The target is an aminoglycoside phosphotransferase from Streptacidiphilus.

Target sequence: MTTQLGDDAHYVDTTARLFGWLVDWQESGRLLLRRGEWVAQVHFSASRAFVRSLVHGPARESRELGLTETIKLLEREGFPVPRLGS

Starting nanobody, numbered sequentially along the chain: QVQLQESGGGLVQAGGSLRLSCAASGRTSDIILIGWFRQAPGKEREFVAAIAMLSGNTYDADSVKGRFAISRDNAKNTVYLQMNSLKPEDTAVYYCAAFSLRYVGGKYELNDYWGQGTQVTVSS

Backbone model:
């Protein structure tokens, strides 16, 4: 069944991969994203809608981000994967 | 469906400049990244530059950093590649590509769309 990733979960997952983040789906249904010193733990509802991201950067201070801010972080700290066209 | 039309290629002397344009049409609201790639004869296609549509962040390959600049005109769905200080090594077919995230069949799918390419030739 292809419904394991909800609309927002697919959006975050696909964006993270496109911008070169390491993607780790946890058994809890949370999504752990890593790039360099950046770590984002993304929380989804039971229907897989985005709830919040808890994010640590180089300063290691935790911040809570919404969906748009999370996507912007993935873009800002990421870099497009060179093989996108294949 | 997204259609991309490149323009601005041509023959230019080393040290010269060109500006490439990529006009996107169709379902452009779902595009999350537009970029330029190039392929020289006998080589694999390589990344040149891209712009993220939500943030406006830009990305450059090391080989072009400081010489090429990507930009956009959101009102016209057009992305530009300003190419300065051109070298013979920049000779290639330049492709515009758009990466779209679209909701289909109960999930988001990443789709890539490509232009037909525009030739850039840099003479010494």

Every structure and binding outcome here is a computational prediction, not a measurement.

## Round 1: Y59->H

Is binding impaired by Y59->H, in the binder's CDR2 loop?

Result: Yes, it is predicted to be impaired, so the starting sequence remains the working design.

The binder's Y59 rests against the target's F19, F79 and P80 and hydrogen bonds to the backbone of E75. Histidine keeps that bond and adds another to the backbone of G78, while the binder's S55 picks up the target's K72. But the smaller ring no longer reaches F19, and the new contacts apparently cannot repay that lost aromatic packing.

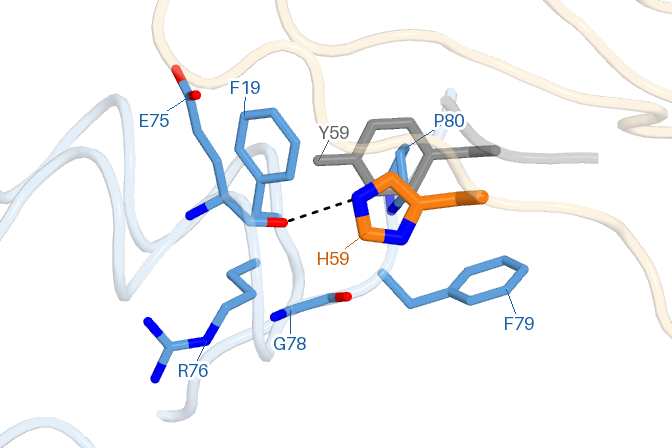
Y59->H, with the old side chain in gray, the new one in orange, and target residues including F19, E75, G78 and F79 in blue. These views use one predicted model apiece and draw its polar contacts as dashes; some don't hold up in repeat predictions, and the text doesn't count them.

## Round 2: L33->I

What verdict would you give L33->I, in CDR1, for binding the target?

Result: Unfavourable; predicted binding drops sharply, and L33 stays.

Leucine here meets a hydrophobic patch formed by the target's L18, F19 and P80. Isoleucine holds on to the last two but loses L18, though elsewhere the binder's L110 gains packing and a backbone hydrogen bond with the target's R83. The two side chains are the same size, so shape is the likely issue: isoleucine branches closer to the backbone and puts less bulk at its tip.

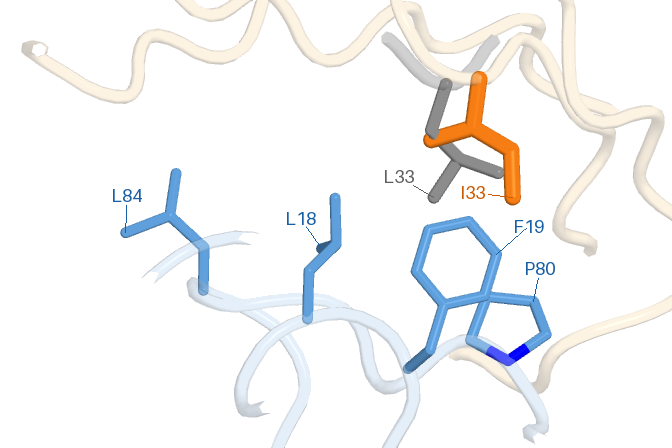
L33->I beside the target's L18, F19, P80 and L84.

## Round 3: S55->V

If we swap in S55->V, in CDR2, does the binder hold onto the target any differently?

Result: Yes, it is predicted to lose much of its hold. The swap is dropped.

The binder's S55 hydrogen bonds to the target's E75 through both its backbone and its side chain. Valine lies against K72 and E75 but makes neither bond. A small hydroxyl suits a glutamate, and replacing it with a branched hydrocarbon probably leaves that charged group short of partners.

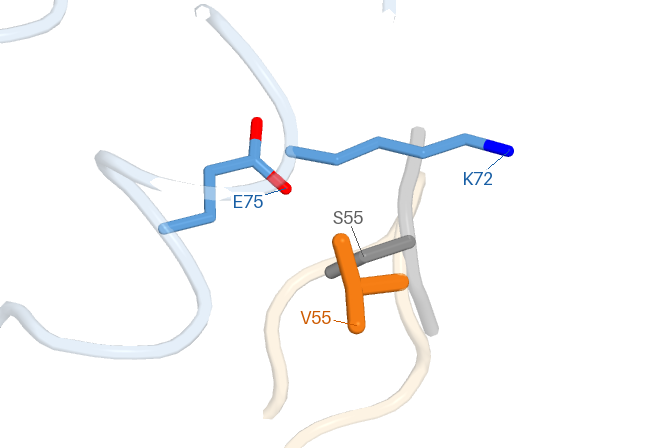
S55->V next to the target's K72 and E75.

## Round 4: A52->V

Is binding impaired by A52->V, also in CDR2?

Result: Yes, severely, according to the prediction. The working design keeps A52.

The alanine's methyl group tucks against the target's F19 and E75. With valine, the binder has no reliable modelled position on the target, so there are no new contacts to inspect. A reasonable guess is that this spot has no room for two more methyl groups.

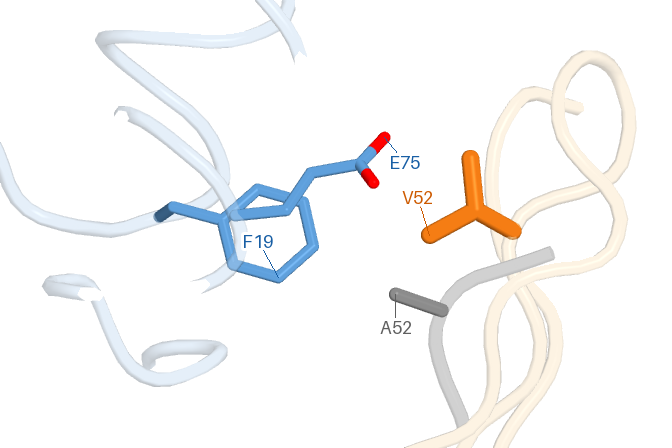
A52->V with the target's F19 and E75.

## Round 5: N57->E and Y59->T

What verdict would you give the CDR2 pair N57->E and Y59->T?

Result: Unfavourable; computed binding goes a long way down, and neither swap is kept.

In the working design, N57 leans on the target's R76, while Y59 covers F19, F79 and P80. Glutamate near an arginine sounds attractive, but the variant's placement is too uncertain to show a salt bridge. Threonine is probably too short to do the tyrosine's job, although this round cannot separate the two swaps.

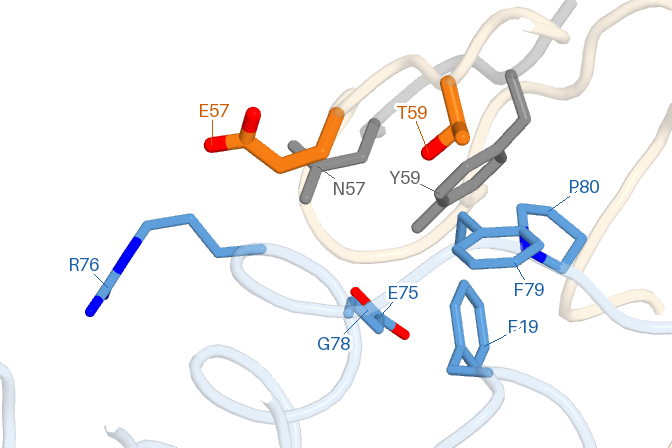
N57->E and Y59->T near the target's F19, E75, R76, F79 and P80.

## Round 6: I32->Y and Y59->I

With I32->Y in CDR1 and Y59->I in CDR2, does the binder hold on any differently?

Result: Yes, its predicted hold is far weaker. The working design is unchanged.

The binder's I32 touches the target's L18, and tyrosine would bring a much larger side chain to that spot. At position 59, isoleucine stays hydrophobic but has neither a flat ring for the target's phenylalanines nor a hydroxyl for the E75 backbone. No dependable complex emerges, and either change could be responsible.

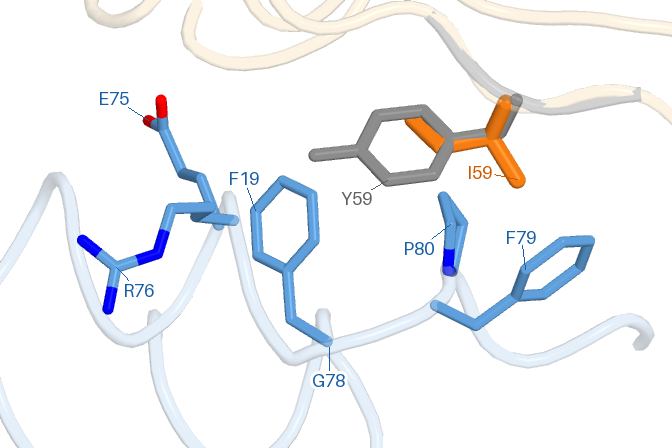
Y59->I laid onto the earlier design's pose, with the target's F19, E75, F79 and P80.

## Round 7: Y59->A

Is binding impaired by Y59->A alone?

Result: Yes, it is predicted to be badly impaired, and Y59 stays.

Alanine removes both the ring that meets the target's F19, F79 and P80 and the hydroxyl that can reach the E75 backbone. The binder no longer settles into a clear position. With no second swap to cloud the comparison, this is good evidence that the tyrosine anchors the modelled interface.

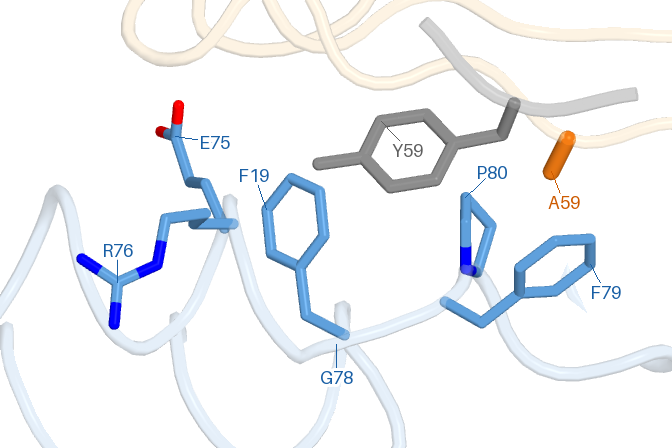
Y59->A facing the target's F19, E75, F79 and P80.

## Round 8: A52->Y and N57->K

What verdict would you give A52->Y together with N57->K, both in CDR2?

Result: Unfavourable; expected binding falls steeply, and both swaps are discarded.

The variant cannot be placed with confidence, so only the old contacts offer clues. Tyrosine would have to fit where a single methyl meets the target's F19 and E75, and lysine would bring a positive charge near the target's R76. Crowding would agree with round 4, but charge repulsion may contribute too.

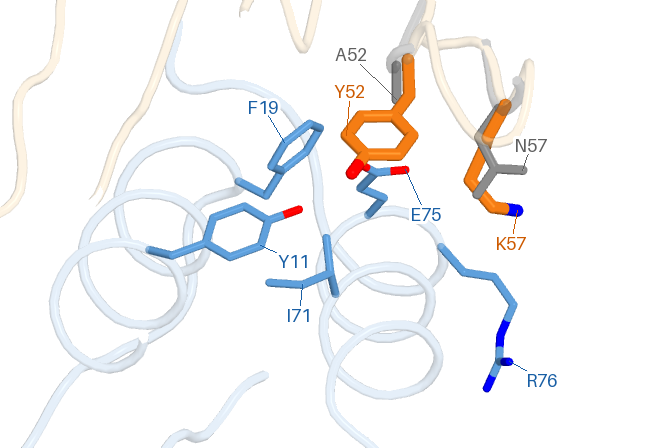
A52->Y and N57->K laid onto the earlier design's pose, near the target's F19, I71, E75 and R76.

## Round 9: Y103->H and N111->L

If we swap in Y103->H and N111->L, both in CDR3, does the binder's hold change?

Result: Yes, it is predicted to hold on better. Both swaps enter the working design.

The binder's Y103 lay against the target's D7, whereas histidine makes no lasting contact. Position 111 has no steady target partner as either asparagine or leucine, and the binder's Y108 loses its contact with the target's Y11. The contacts do not explain this gain. An effect on the loop's own shape is possible, but neither swap can claim the credit alone.

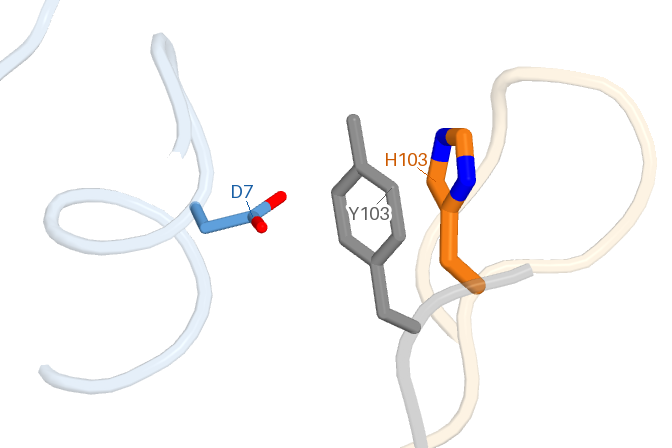
Y103->H beside the target's D7.

## Round 10: I32->L and M53->A

Is binding impaired by I32->L in CDR1 combined with M53->A in CDR2?

Result: Not at all; predicted binding is enhanced, and both swaps are carried forward.

Leucine at 32 keeps the contact with the target's L18 and also reaches Y11. The binder's M53 had no steady partner, and alanine only grazes the target's E75. Elsewhere, the binder's L33 gains the target's P82, its L54 forms a backbone hydrogen bond to E75, and its W114 meets L84, while its L110 lets go of L18. The fit seems to improve across several sites, perhaps through leucine's shape, the removal of methionine's bulk, or both.

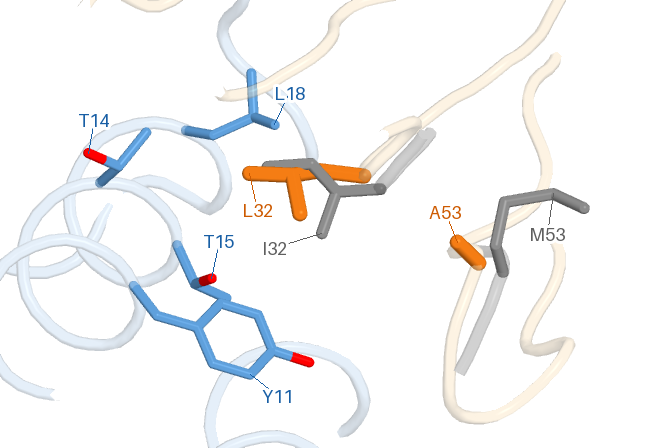
I32->L and M53->A, with the target's Y11, T14, T15 and L18.

## Round 11: S55->N and Y108->F

What verdict would you give S55->N in CDR2 plus Y108->F in CDR3?

Result: Unfavourable; modelled binding is much weaker. The round 10 design stands.

In the working design, Y108 sits against the target's D7 and H10 and hydrogen bonds to D7. Phenylalanine has no hydroxyl to offer that aspartate. Asparagine at 55 is still polar, but may be too long to reproduce serine's bonds to the target's E75. No trustworthy arrangement of the complex appears, leaving each swap's share unknown.

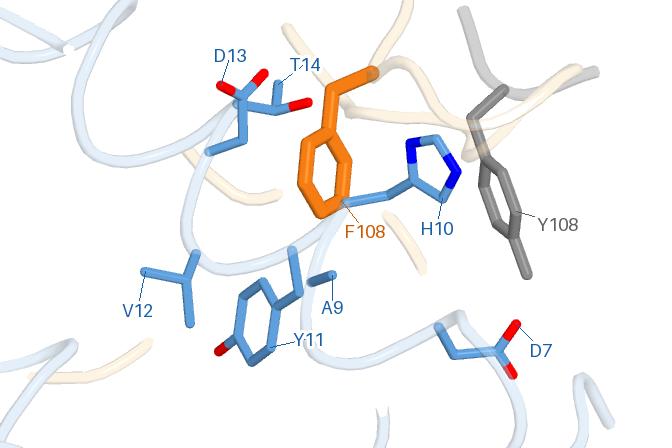
Y108->F laid onto the earlier design's pose, near the target's D7, H10 and Y11.

## Round 12: S55->L and Y108->F

If Y108->F is paired with S55->L instead, does the binder hold on any differently from the working design?

Result: Yes, it again loses much of its predicted hold, and the pair is dropped.

Neither new side chain can hydrogen bond, where the old ones engaged the target's E75 and D7, and the binder's position is again unresolved. Valine, asparagine and leucine are all larger than serine, which suggests that size matters at 55 along with polarity. Since Y108->F appears in both of these rounds beside a change at 55, its own cost is uncertain.

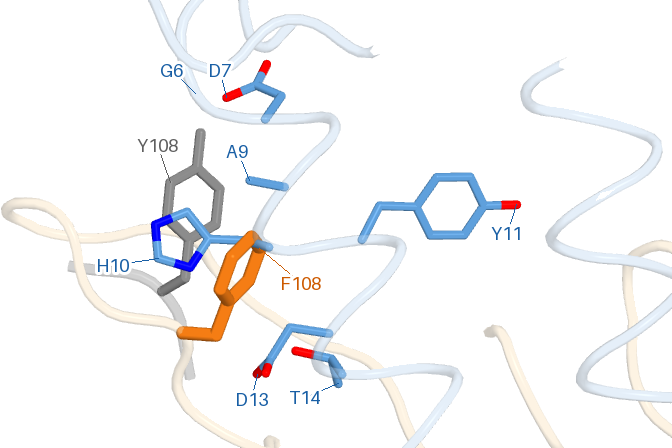
Y108->F from the S55->L variant, laid onto the earlier design's pose beside the target's D7, H10 and T14.

## Round 13: L33->S and L101->I

Is binding impaired by L33->S in CDR1 together with L101->I in CDR3?

Result: Yes, the prediction is a large loss. Both leucines stay.

The binder's L33 now touches the target's L18, F19, P80 and P82, while its L101 lies along a target helix at H10, Y11 and T14. Small, polar serine seems a poor match for the first patch, and isoleucine's early branch may fit the helix less well. Without a well-defined complex, both explanations remain tentative.

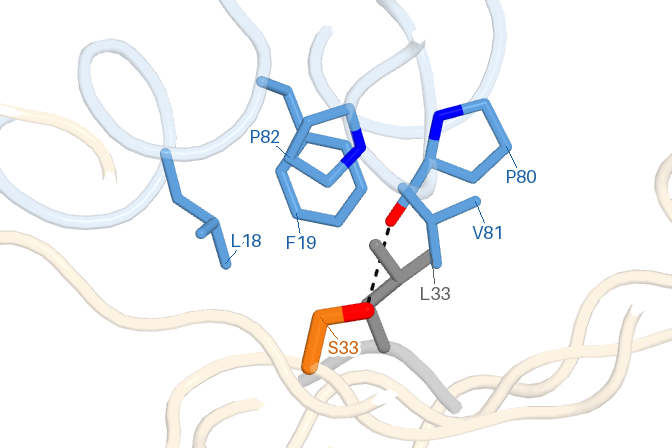
L33->S amid the target's L18, F19, P80, V81 and P82.

## Round 14: L33->M and L110->I

What verdict would you give L33->M in CDR1 with L110->I in CDR3?

Result: Unfavourable; predicted binding goes down, and the working design stays as it is.

Methionine keeps the target's L18, F19 and P80 but misses P82. Isoleucine at 110 retains leucine's contact with the target's T14 and adds L18. The binder also shifts, and its framework residues F37 and W114 both lose the target's L84. Those losses may outweigh the local gain, though either swap could have caused the movement.

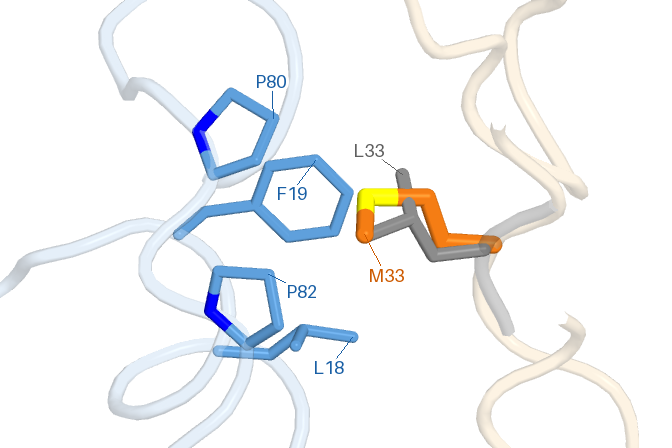
L33->M against the target's L18, F19, P80 and P82.

## Round 15: F99->Y

If we swap in F99->Y, in CDR3, does the binder hold onto the target any differently?

Result: Yes, it is expected to hold on better. Y99 joins the working design.

Phenylalanine rested on the target's P82. Tyrosine preserves that contact, extends it to R83 and hydrogen bonds to the R83 backbone. Nearby, the binder's D112 forms a salt bridge with R83, its R45 bonds to the backbone of the target's L84, and its W114 reaches G85. Loops often expose backbone groups that need partners, and the added hydroxyl plausibly steadies this one so that neighbouring binder residues can engage it.

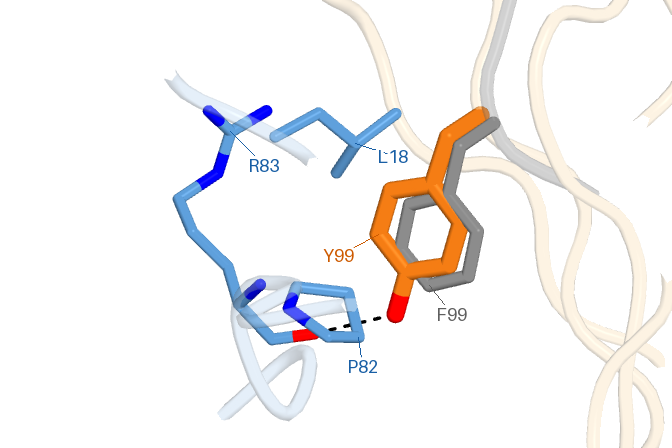
F99->Y with the target's L18, P82 and R83.

## Round 16: L32->P and Y59->W

Is binding impaired by L32->P in CDR1 and Y59->W in CDR2?

Result: Yes, computed binding is heavily impaired. The round 15 design stands.

Proline keeps the target's L18 but loses Y11. Tryptophan still covers F19, F79 and P80, but lacks the hydrogen bond to the E75 backbone. The binder moves, bringing its S55, N57 and L101 against the target's K72, R76 and R17, respectively. In exchange, its L33 loses L18, its F47 loses F79, and its R45 loses the bond to L84. Proline's rigid backbone, tryptophan's bulk or both may disturb the fit.

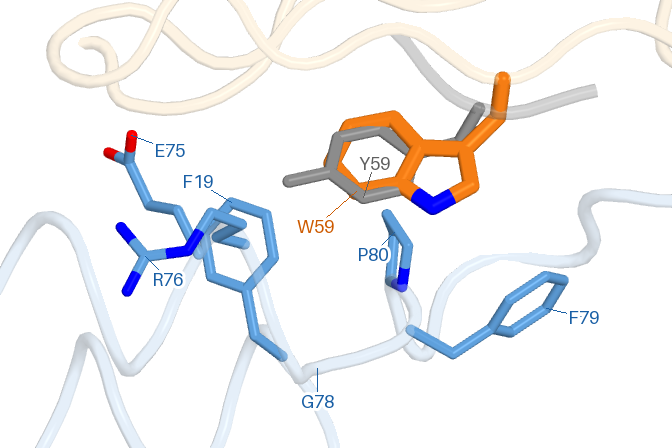
Y59->W beside the target's F19, E75, F79 and P80.

## Round 17: L54->W and Y99->F

What verdict would you give L54->W in CDR2 combined with Y99->F in CDR3?

Result: Unfavourable; predicted binding is far poorer, and neither swap is adopted.

The binder's L54 fits against T68, I71 and K72 on a target helix, with its backbone bonded to E75. Y99->F undoes round 15, removing the hydroxyl that reaches the target's R83. This variant finds no convincing position, whereas the earlier design with F99 and L54 did, which suggests that tryptophan is too bulky at 54.

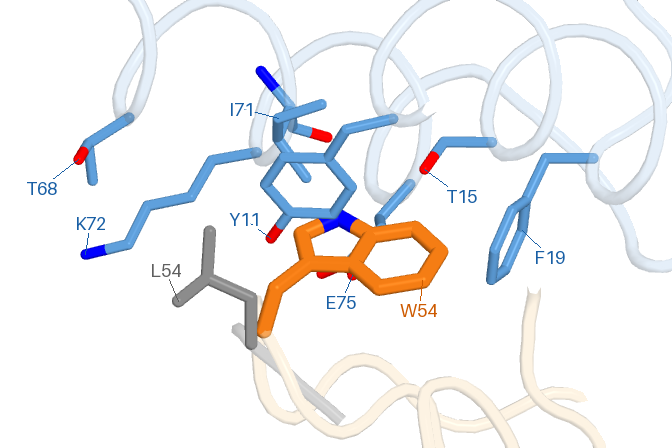
L54->W laid onto the earlier design's pose, near the target's T68, I71, K72 and E75.

## What the predictions favour

The best design is the one from round 15, carrying I32->L, M53->A, F99->Y, Y103->H and N111->L. It is predicted to bind far better than the starting nanobody, with a confidently modelled interface.

Final sequence: QVQLQESGGGLVQAGGSLRLSCAASGRTSDILLIGWFRQAPGKEREFVAAIAALSGNTYDADSVKGRFAISRDNAKNTVYLQMNSLKPEDTAVYYCAAYSLRHVGGKYELLDYWGQGTQVTVSS

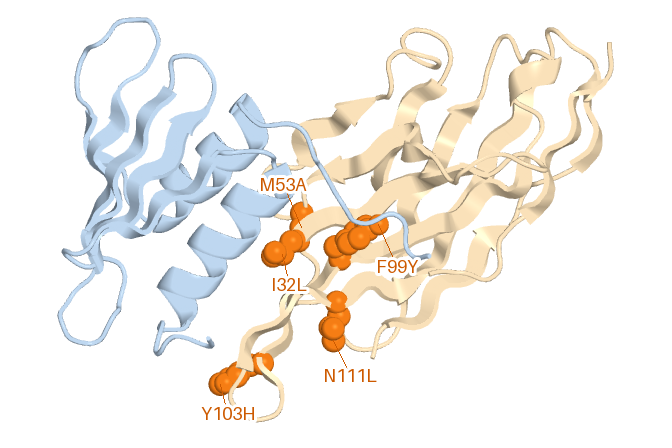
The whole final complex, with the target in pale blue, the binder in pale orange and the side chains that differ from the start as orange spheres.

The predictions favour a binder that closely fits the target's hydrophobic patch of L18, F19, F79, P80 and P82. Binder position 59 prefers tyrosine, the only residue tried there that shows both the F19 contact and the E75 backbone bond. Position 33 prefers leucine, even over its isomer. Near the target's E75, the favoured CDR2 residues are a small alanine at 52, leucine at 54 and a hydrogen-bonding serine at 55.

On one side of this core, the binder's L32, L101, Y108 and L110 line the target's helical stretch from D7 to L18. On the other, the target's loop from P82 to G85 favours a ring with a hydroxyl at binder position 99, supported by an acidic D112 and the framework's F37, R45 and W114. F99->Y is the only gain traced to a single swap; the other retained swaps are supported only as pairs.

The predictions argue against adding bulk at 52, 54 or 55, introducing side chains that branch next to the backbone at 33, 52 or 55, and replacing Y59. They favour keeping that core intact and adding contacts around its edges, especially where a polar group can reach exposed target backbone without giving up existing packing.